The target is NADH-cytochrome b5 reductase from Pyricularia: MFPSLFRLASPFDPRLQVQICRLATKANATVLPRTVNEQLSISKMAQSGKKAFGTSPIPPANMASLKLQSAEMVNHNTKRLRFEFPDSEATSGLALTQATLALAFPNGGWIPAPRPYTPVSTPTQKGFIEYLVKLYPNGKGSGTLHSLQPGQSMRFMPIPVGMYRHNAEKHNQVAMIAGGAGITPMYTFARSLLADPADRTKLTLIWGVNEPKDLFLKDEFLQMEKDHPDRFRSVFAISKTDGGEEVPEGYKKGYISPEMLKEVGVQKVDGLKVLVCGPPPFENALLKGKEGGVLGAMGFKKADIHQF

The starting design is a 69-residue minibinder: FLAELDRIDYDDDSEAGKRRDARLFMKSLRYLMDAPGSPDARRVTRAFHRLLARLKEGRGDPRFNILYD

Co-folded model of the target and the binder:
């Protein structure tokens, strides 16, 4: 056990905790416990612990009733909701990009409004799961989630299908095409892959929203670009144009089209996988219709595309 | 109820089929919440998961899109 070299001065003050050092060279060991290999080791240790959602396929055994720990608005209509696990050492037990079904009971009624949400916290996160939830007008699920107060609970169930299992040997490039709140599986995916220094996959994000204030993860993606300029780039597309919402420089204008995708270097090539997530009209425009939508018209086939 | 689950045509994409899928999904969810120890729970769970998958694949029709705000 550590000799008590502690003082409270900063979060990972070597004098404080973390006398981690059994070895003199480790007092401040460049305090970088977060290389991807170290993150993977920490994740494996967490996997030996308890999982909040368990592994049983039968509800309610695979459901969790989770208490809201905190809620904060991140823009004009989107909240970050953190739900705590009963065991602070537990992880969710979800696969990367796996969604959960929130079982909302609007207005305290008896009829649930089951709604899917993809966590923005990673599967390795201990003690809590986080969601970014956009409020929709008259939304039964989003309205219930936005009305929760810390200390109140919500039931969630893992969705056993729809997660994307990345194969870096087959796909060395991934284009992530998101509409609105469909950004959440893309965020978690990008965060996880970029944290792995052994992964070489190139990621391109195209995020379409109505107006700039809807880009509630813009700063996070710009930071990813800054931290990983050789692996990640982001493109933000603004579809709504009115007198007060001229498209600022640096944004693409309009709906996502074959021309826009080509401009940013997205076209059918060997080794490219396309991920799609957004509201149904957004996904229909990309995938449906006579030619298979925007993506079909560009020659993408079902095997090239993963729809969340 | 259980007989209805046995009769599901998982290829029926008609309007009536979509209404049935939504209804049986909700009944299956309620059944499993109310009677998790039932002898039929595993059978109902399999139908529930298939119906969930179909509802996700059939999204885009707002009349039957019970999984989305």

The target site is largely nonpolar and rich in proline. Strands contribute Leu101, Leu103, Pro114, Pro116 and Met157, and loops add Ile58, Pro59, Pro60, Phe105, Ile159 and Pro160. The binder lays helices 2 and 3 on this surface, while its C-terminal loop reaches polar groups at target Arg115, Glu283 and Lys140 to Ser142. All structures and binding effects described here are inferred by computation, not observed in experiments. Each mutant is compared with the parent sequence, meaning the best design so far.

Leu52Glu replaces a leucine in binder helix 3 that rests against target Ile159. The mutant is predicted to behave as a severely compromised binder. No reliable bound arrangement emerges, probably because a carboxylate is costly to strip of water beside a nonpolar side chain.

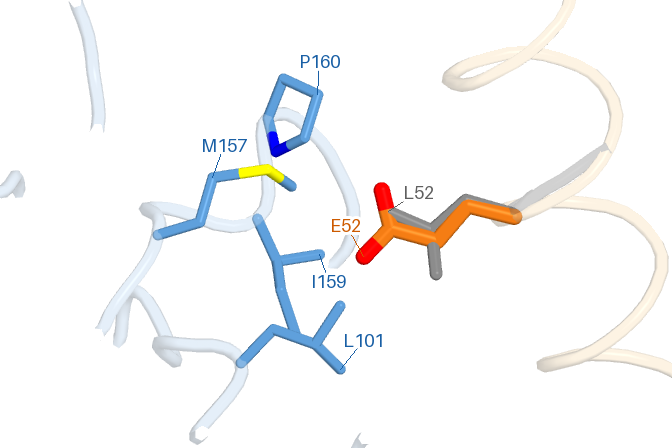
Leu52Glu is overlaid on the parent's pose, with the old side chain gray, the new one orange, and target Leu101, Met157, Ile159 and Pro160 blue. In every panel, a dashed line is a polar contact in that particular model; the discussion ignores those that don't recur across predictions.

The Met33Glu mutant alters a helix 2 residue that lies against target Met63 and Phe105. It is modelled as a much weaker binder than the parent sequence. Its placement is uncertain, and the likely cause is that a charge cannot replace methionine in this greasy patch.

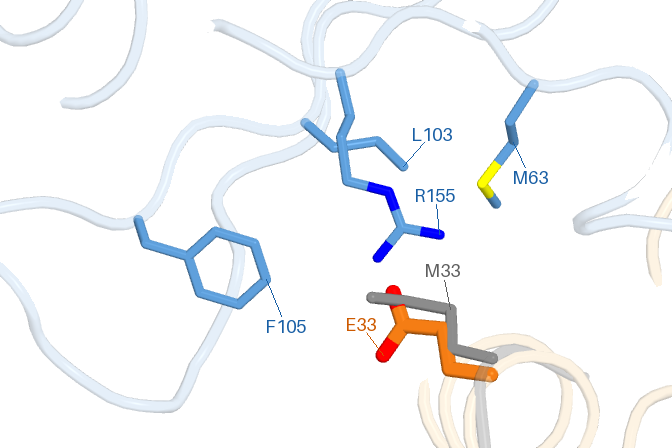
Met33Glu is overlaid on the parent's pose beside target Met63, Leu103, Phe105 and Arg155.

Binder Leu67, in the C-terminal loop, only grazes target Leu101, Pro114, Arg115 and Pro116. The Leu67Asp swap is expected to leave a far weaker binder. No dependable pose is found, which suggests that the mostly nonpolar surroundings disfavor aspartate despite the nearby arginine.

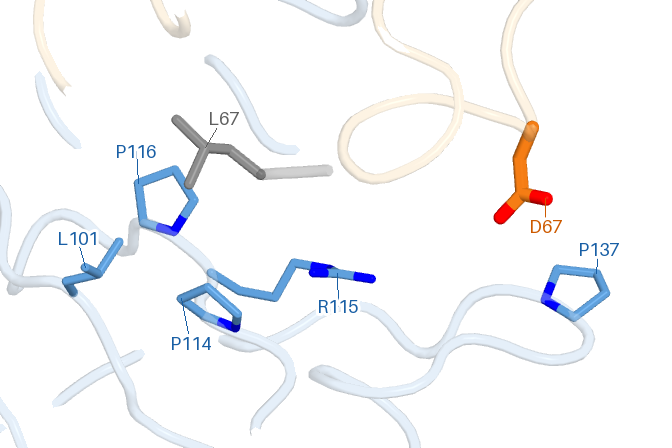
Leu67Asp is superimposed on the parent's pose near target Leu101, Pro114, Arg115 and Pro116.

Leu67Met puts a flexible nonpolar chain at the same lightly touching position. Its computed affinity is far below that of the parent sequence. Methionine brushes the same residues, but binder Tyr68 loses its packing with target Pro116, and binder Arg42 with target Ile58, while binder Leu29 and Asp69 gain packing with target Pro112 and Arg115, respectively. Leucine's branched shape may help seat the loop.

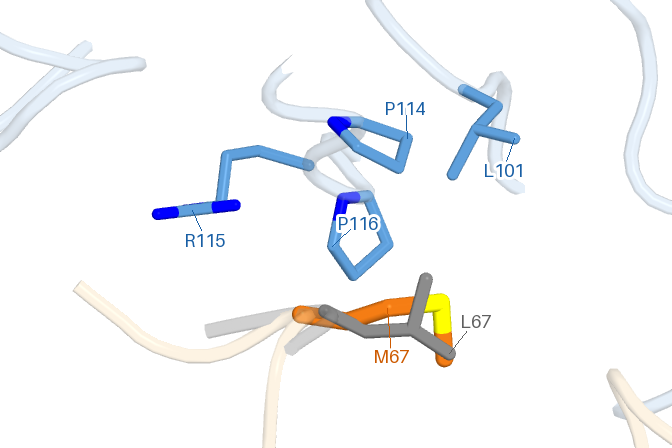
Leu67Met is shown with target Leu101, Pro114, Arg115 and Pro116.

Leu67Gln places a neutral amide where leucine skims the target strands. Predicted binding strength is much lower than for the parent sequence, and the mutant cannot be placed with confidence. Since charged, polar and unbranched nonpolar replacements all fare badly, both the shape and the hydrophobicity of leucine seem to matter.

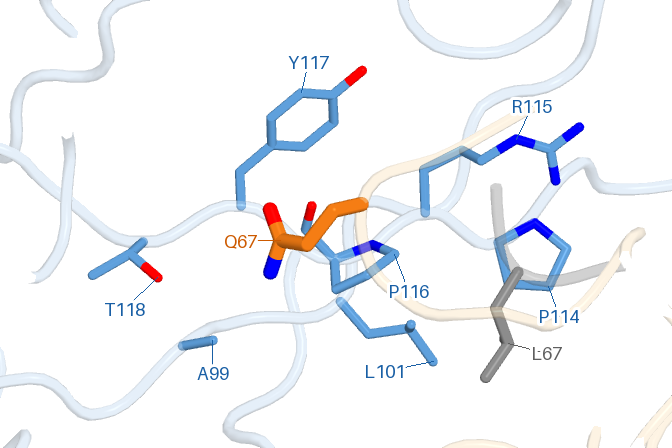
Leu67Gln is overlaid on the parent's pose near target Ala99, Leu101 and Pro114 to Thr118.

Binder Ile66, in the same loop, hydrogen-bonds through its backbone to target Arg115. Introducing Ile66Met sharply decreases the modelled affinity. The bond persists, so the contacts do not explain the loss. One possibility is that branching at the beta carbon helps hold this backbone extended.

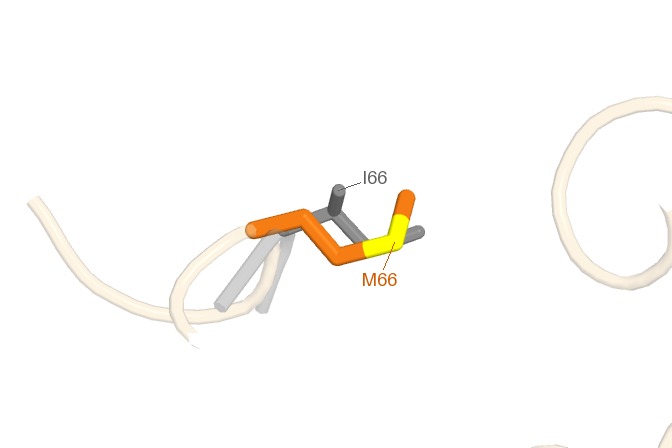
Ile66Met is shown with no target residue close enough to draw.

Leu52Met changes the helix 3 side chain that meets target Ile159. In the prediction, the mutant behaves much like the parent sequence, which is retained. Methionine keeps the Ile159 contact, so this position apparently needs nonpolar character more than one exact shape.

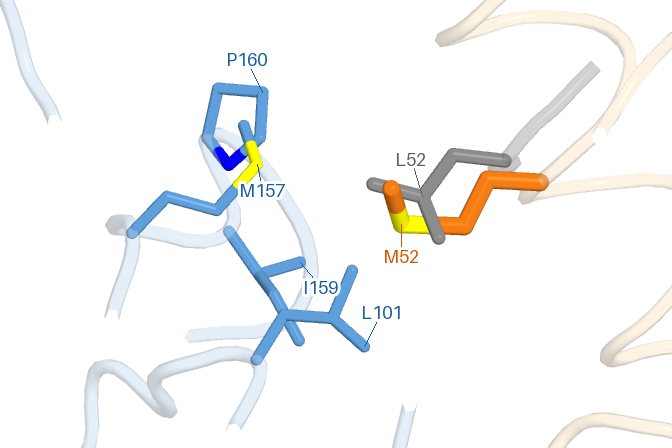
Leu52Met is shown with target Leu101, Met157, Ile159 and Pro160.

The Arg59Gln mutant replaces a binder loop arginine that forms a salt bridge with target Glu283, leans on Gln307 and hydrogen-bonds to the Phe308 backbone. It is predicted to be the weaker binder by a wide margin. Glutamine manages only a hydrogen bond to Glu283, presumably lacking the charge and reach for the rest.

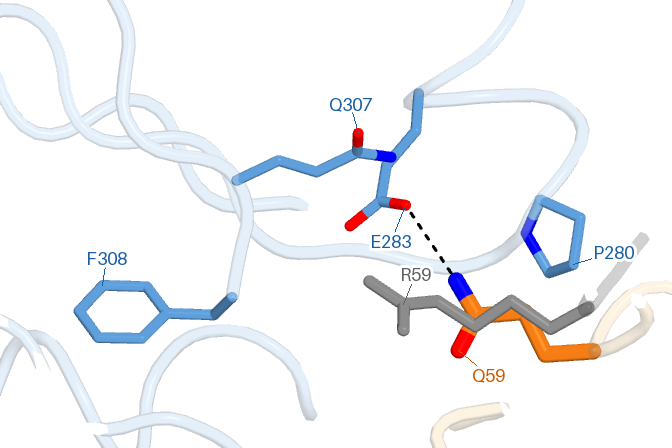
Arg59Gln is shown with target Pro280, Glu283, Gln307 and Phe308.

Arg59Met substitutes a long, uncharged chain for the same arginine, the partner of target Glu283 and Phe308. The swap leaves a far weaker binder by computation, with no well-defined pose. Together with glutamine, it suggests that the charged guanidinium tip is what this site requires.

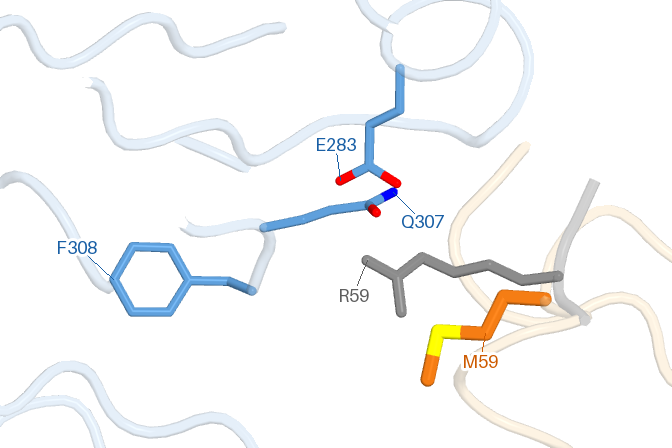
Arg59Met is superimposed on the parent's pose beside target Glu283, Gln307 and Phe308.

Ala35Pro alters the loop between binder helices 2 and 3, where alanine has no consistent target contact. The mutant's predicted affinity is higher than that of the parent sequence, and the swap is carried forward. The new proline meets target Pro60, although binder Arg30 loses its hydrogen bond to the target Trp110 backbone and binder Arg42 leaves target Ile58. Ring-to-ring packing or a stiffer loop could account for the gain.

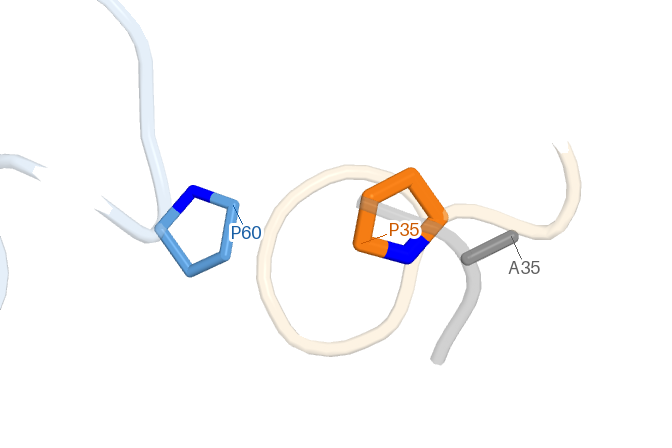
Ala35Pro is shown with target Pro60.

Binder Ala41, in helix 3, makes only glancing contact with target Ile58. Modelled binding for Ala41Pro is far weaker than for the parent sequence, which now contains Pro35. No trustworthy pose results. Proline lacks a backbone amide hydrogen and may distort the helix here.

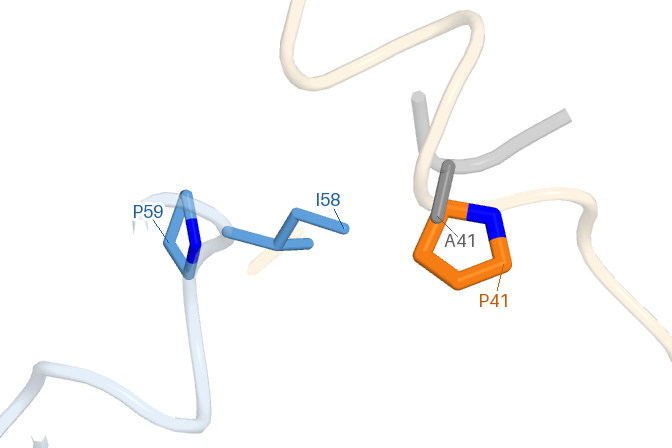
Ala41Pro is shown with target Ile58 and Pro59.

Ala41Trp places a large aromatic ring at the same spot, on the edge of target Ile58. Introducing it decreases the computed affinity. Tryptophan does settle against Ile58, and gains elsewhere include a backbone hydrogen bond from binder Gly60 to target Asn284, but binder Pro35 parts from target Pro60. The bulk may shift the binder enough to outweigh the added contacts.

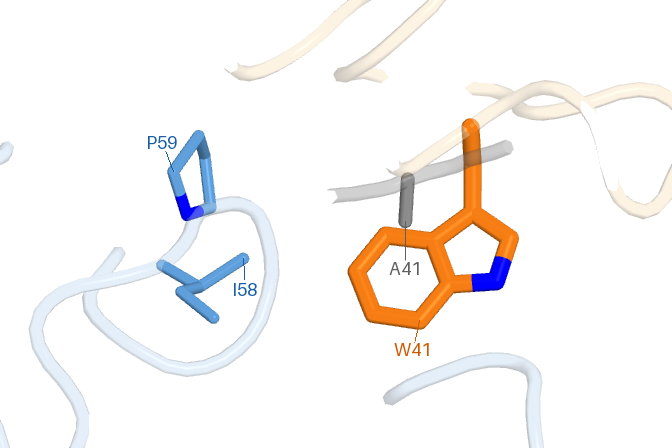
Ala41Trp is shown with target Ile58 and Pro59.

His49Tyr replaces a helix 3 histidine that sits against target Pro160. The mutant is predicted to behave as an improved binder and becomes the parent sequence. Tyrosine packs with target Pro59, Met157 and Pro160 and hydrogen-bonds to Asn62 and the Pro57 backbone, while the backbone of binder Gly60 gains a bond to target Asn284. The larger ring probably suits the flat proline faces while carrying a hydroxyl out to polar partners.

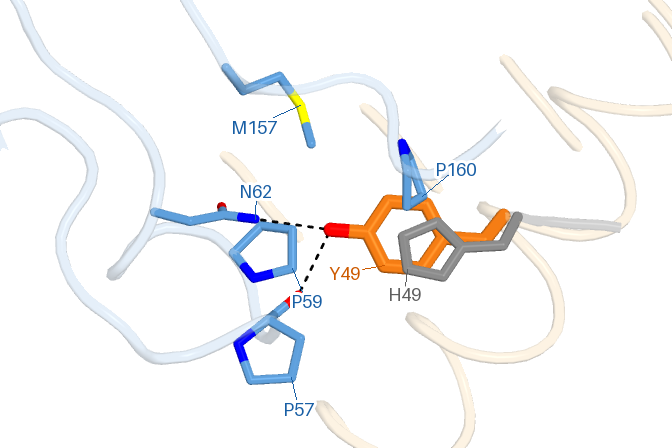
His49Tyr is shown with target Pro57, Pro59, Asn62, Met157 and Pro160.

The Tyr49Lys mutant, built from this new parent sequence, replaces the tyrosine that spans target Pro59 and Pro160. It is expected to be much the weaker binder. Its position on the target is unresolved. A flexible, charged chain likely cannot supply the ring packing that histidine and tyrosine offer.

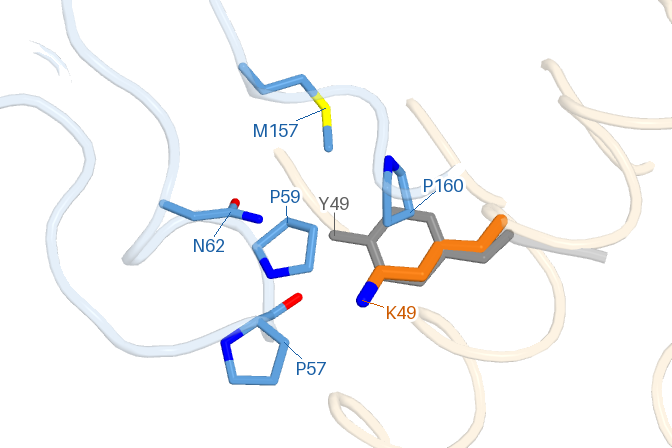
Tyr49Lys is overlaid on the parent's pose among target Pro57, Pro59, Asn62, Met157 and Pro160.

The binder's terminal Asp69 forms a salt bridge with target Arg115, touches Tyr136 and Gly139, and hydrogen-bonds to the Lys140 to Ser142 backbone and the Ser142 side chain. Asp69His leaves a weaker binder in the model. Only the Tyr136 contact survives. Binder Leu29 and Met33 also lose packing around target Leu103 and Phe105, while binder Arg42 and Phe48 gain some at target Ile58 and Pro59. The run of backbone amides near Arg115 appears suited to a small anion.

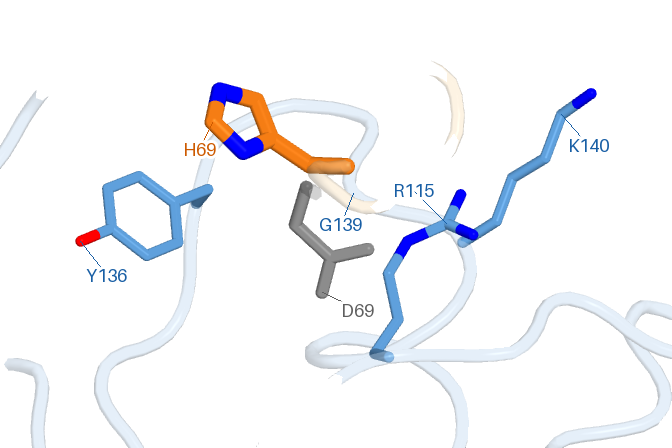
Asp69His is shown with the parent laid onto the mutant's pose, beside target Arg115, Tyr136, Gly139 and Lys140.

Ile66Val shortens the binder loop residue whose backbone bonds to target Arg115. Its predicted affinity is about the same as that of the parent sequence, so isoleucine stays. The backbone bond is again intact. Tolerance of valine but not methionine is consistent with a need for beta branching.

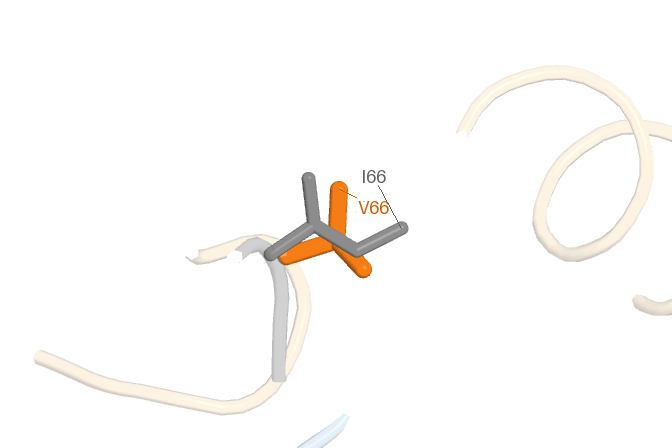
Ile66Val is shown with no target residue near enough to draw.

The best design carries Ala35Pro/His49Tyr, has a confidently modelled interface and is predicted to bind far better than the start: FLAELDRIDYDDDSEAGKRRDARLFMKSLRYLMDPPGSPDARRVTRAFYRLLARLKEGRGDPRFNILYD

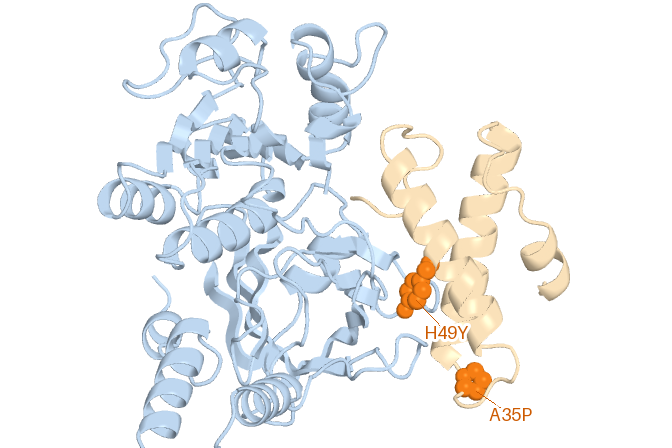
The final complex is shown with the target pale blue, the binder pale orange and the Ala35Pro/His49Tyr side chains as orange spheres.

The predictions favor a binder with a nonpolar helical face and a loop that supplies polar anchors. On helix 2, Phe25, Met26, Leu29, Leu32 and Met33 cover target Pro59, Leu103, Phe105, Pro112 and Pro114. On helix 3, Thr45, Phe48 and Leu52 meet target Ile58, Pro59, Met157 and Ile159. Of these binder positions only 33 and 52 were varied, with methionine preferred to glutamate at 33 and either leucine or methionine serving at 52. Position 49 does best with tyrosine, which combines ring packing with hydrogen bonds. Proline is favored at loop position 35, perhaps for rigidity, since its contact with target Pro60 is not a steady feature of the final complex.

In the binder's C-terminal loop, the predictions favor arginine at 59 facing target Glu283, a beta-branched residue at 66, leucine at 67, and aspartate at 69 facing target Arg115 and the nearby backbone amides. They disfavor acids at 33, 52 and 67, lysine at 49, proline or tryptophan at 41, and removal of either charged anchor. Even methionine is disfavored at 66 and 67, so a side chain that hardly contacts the target is not necessarily free to change.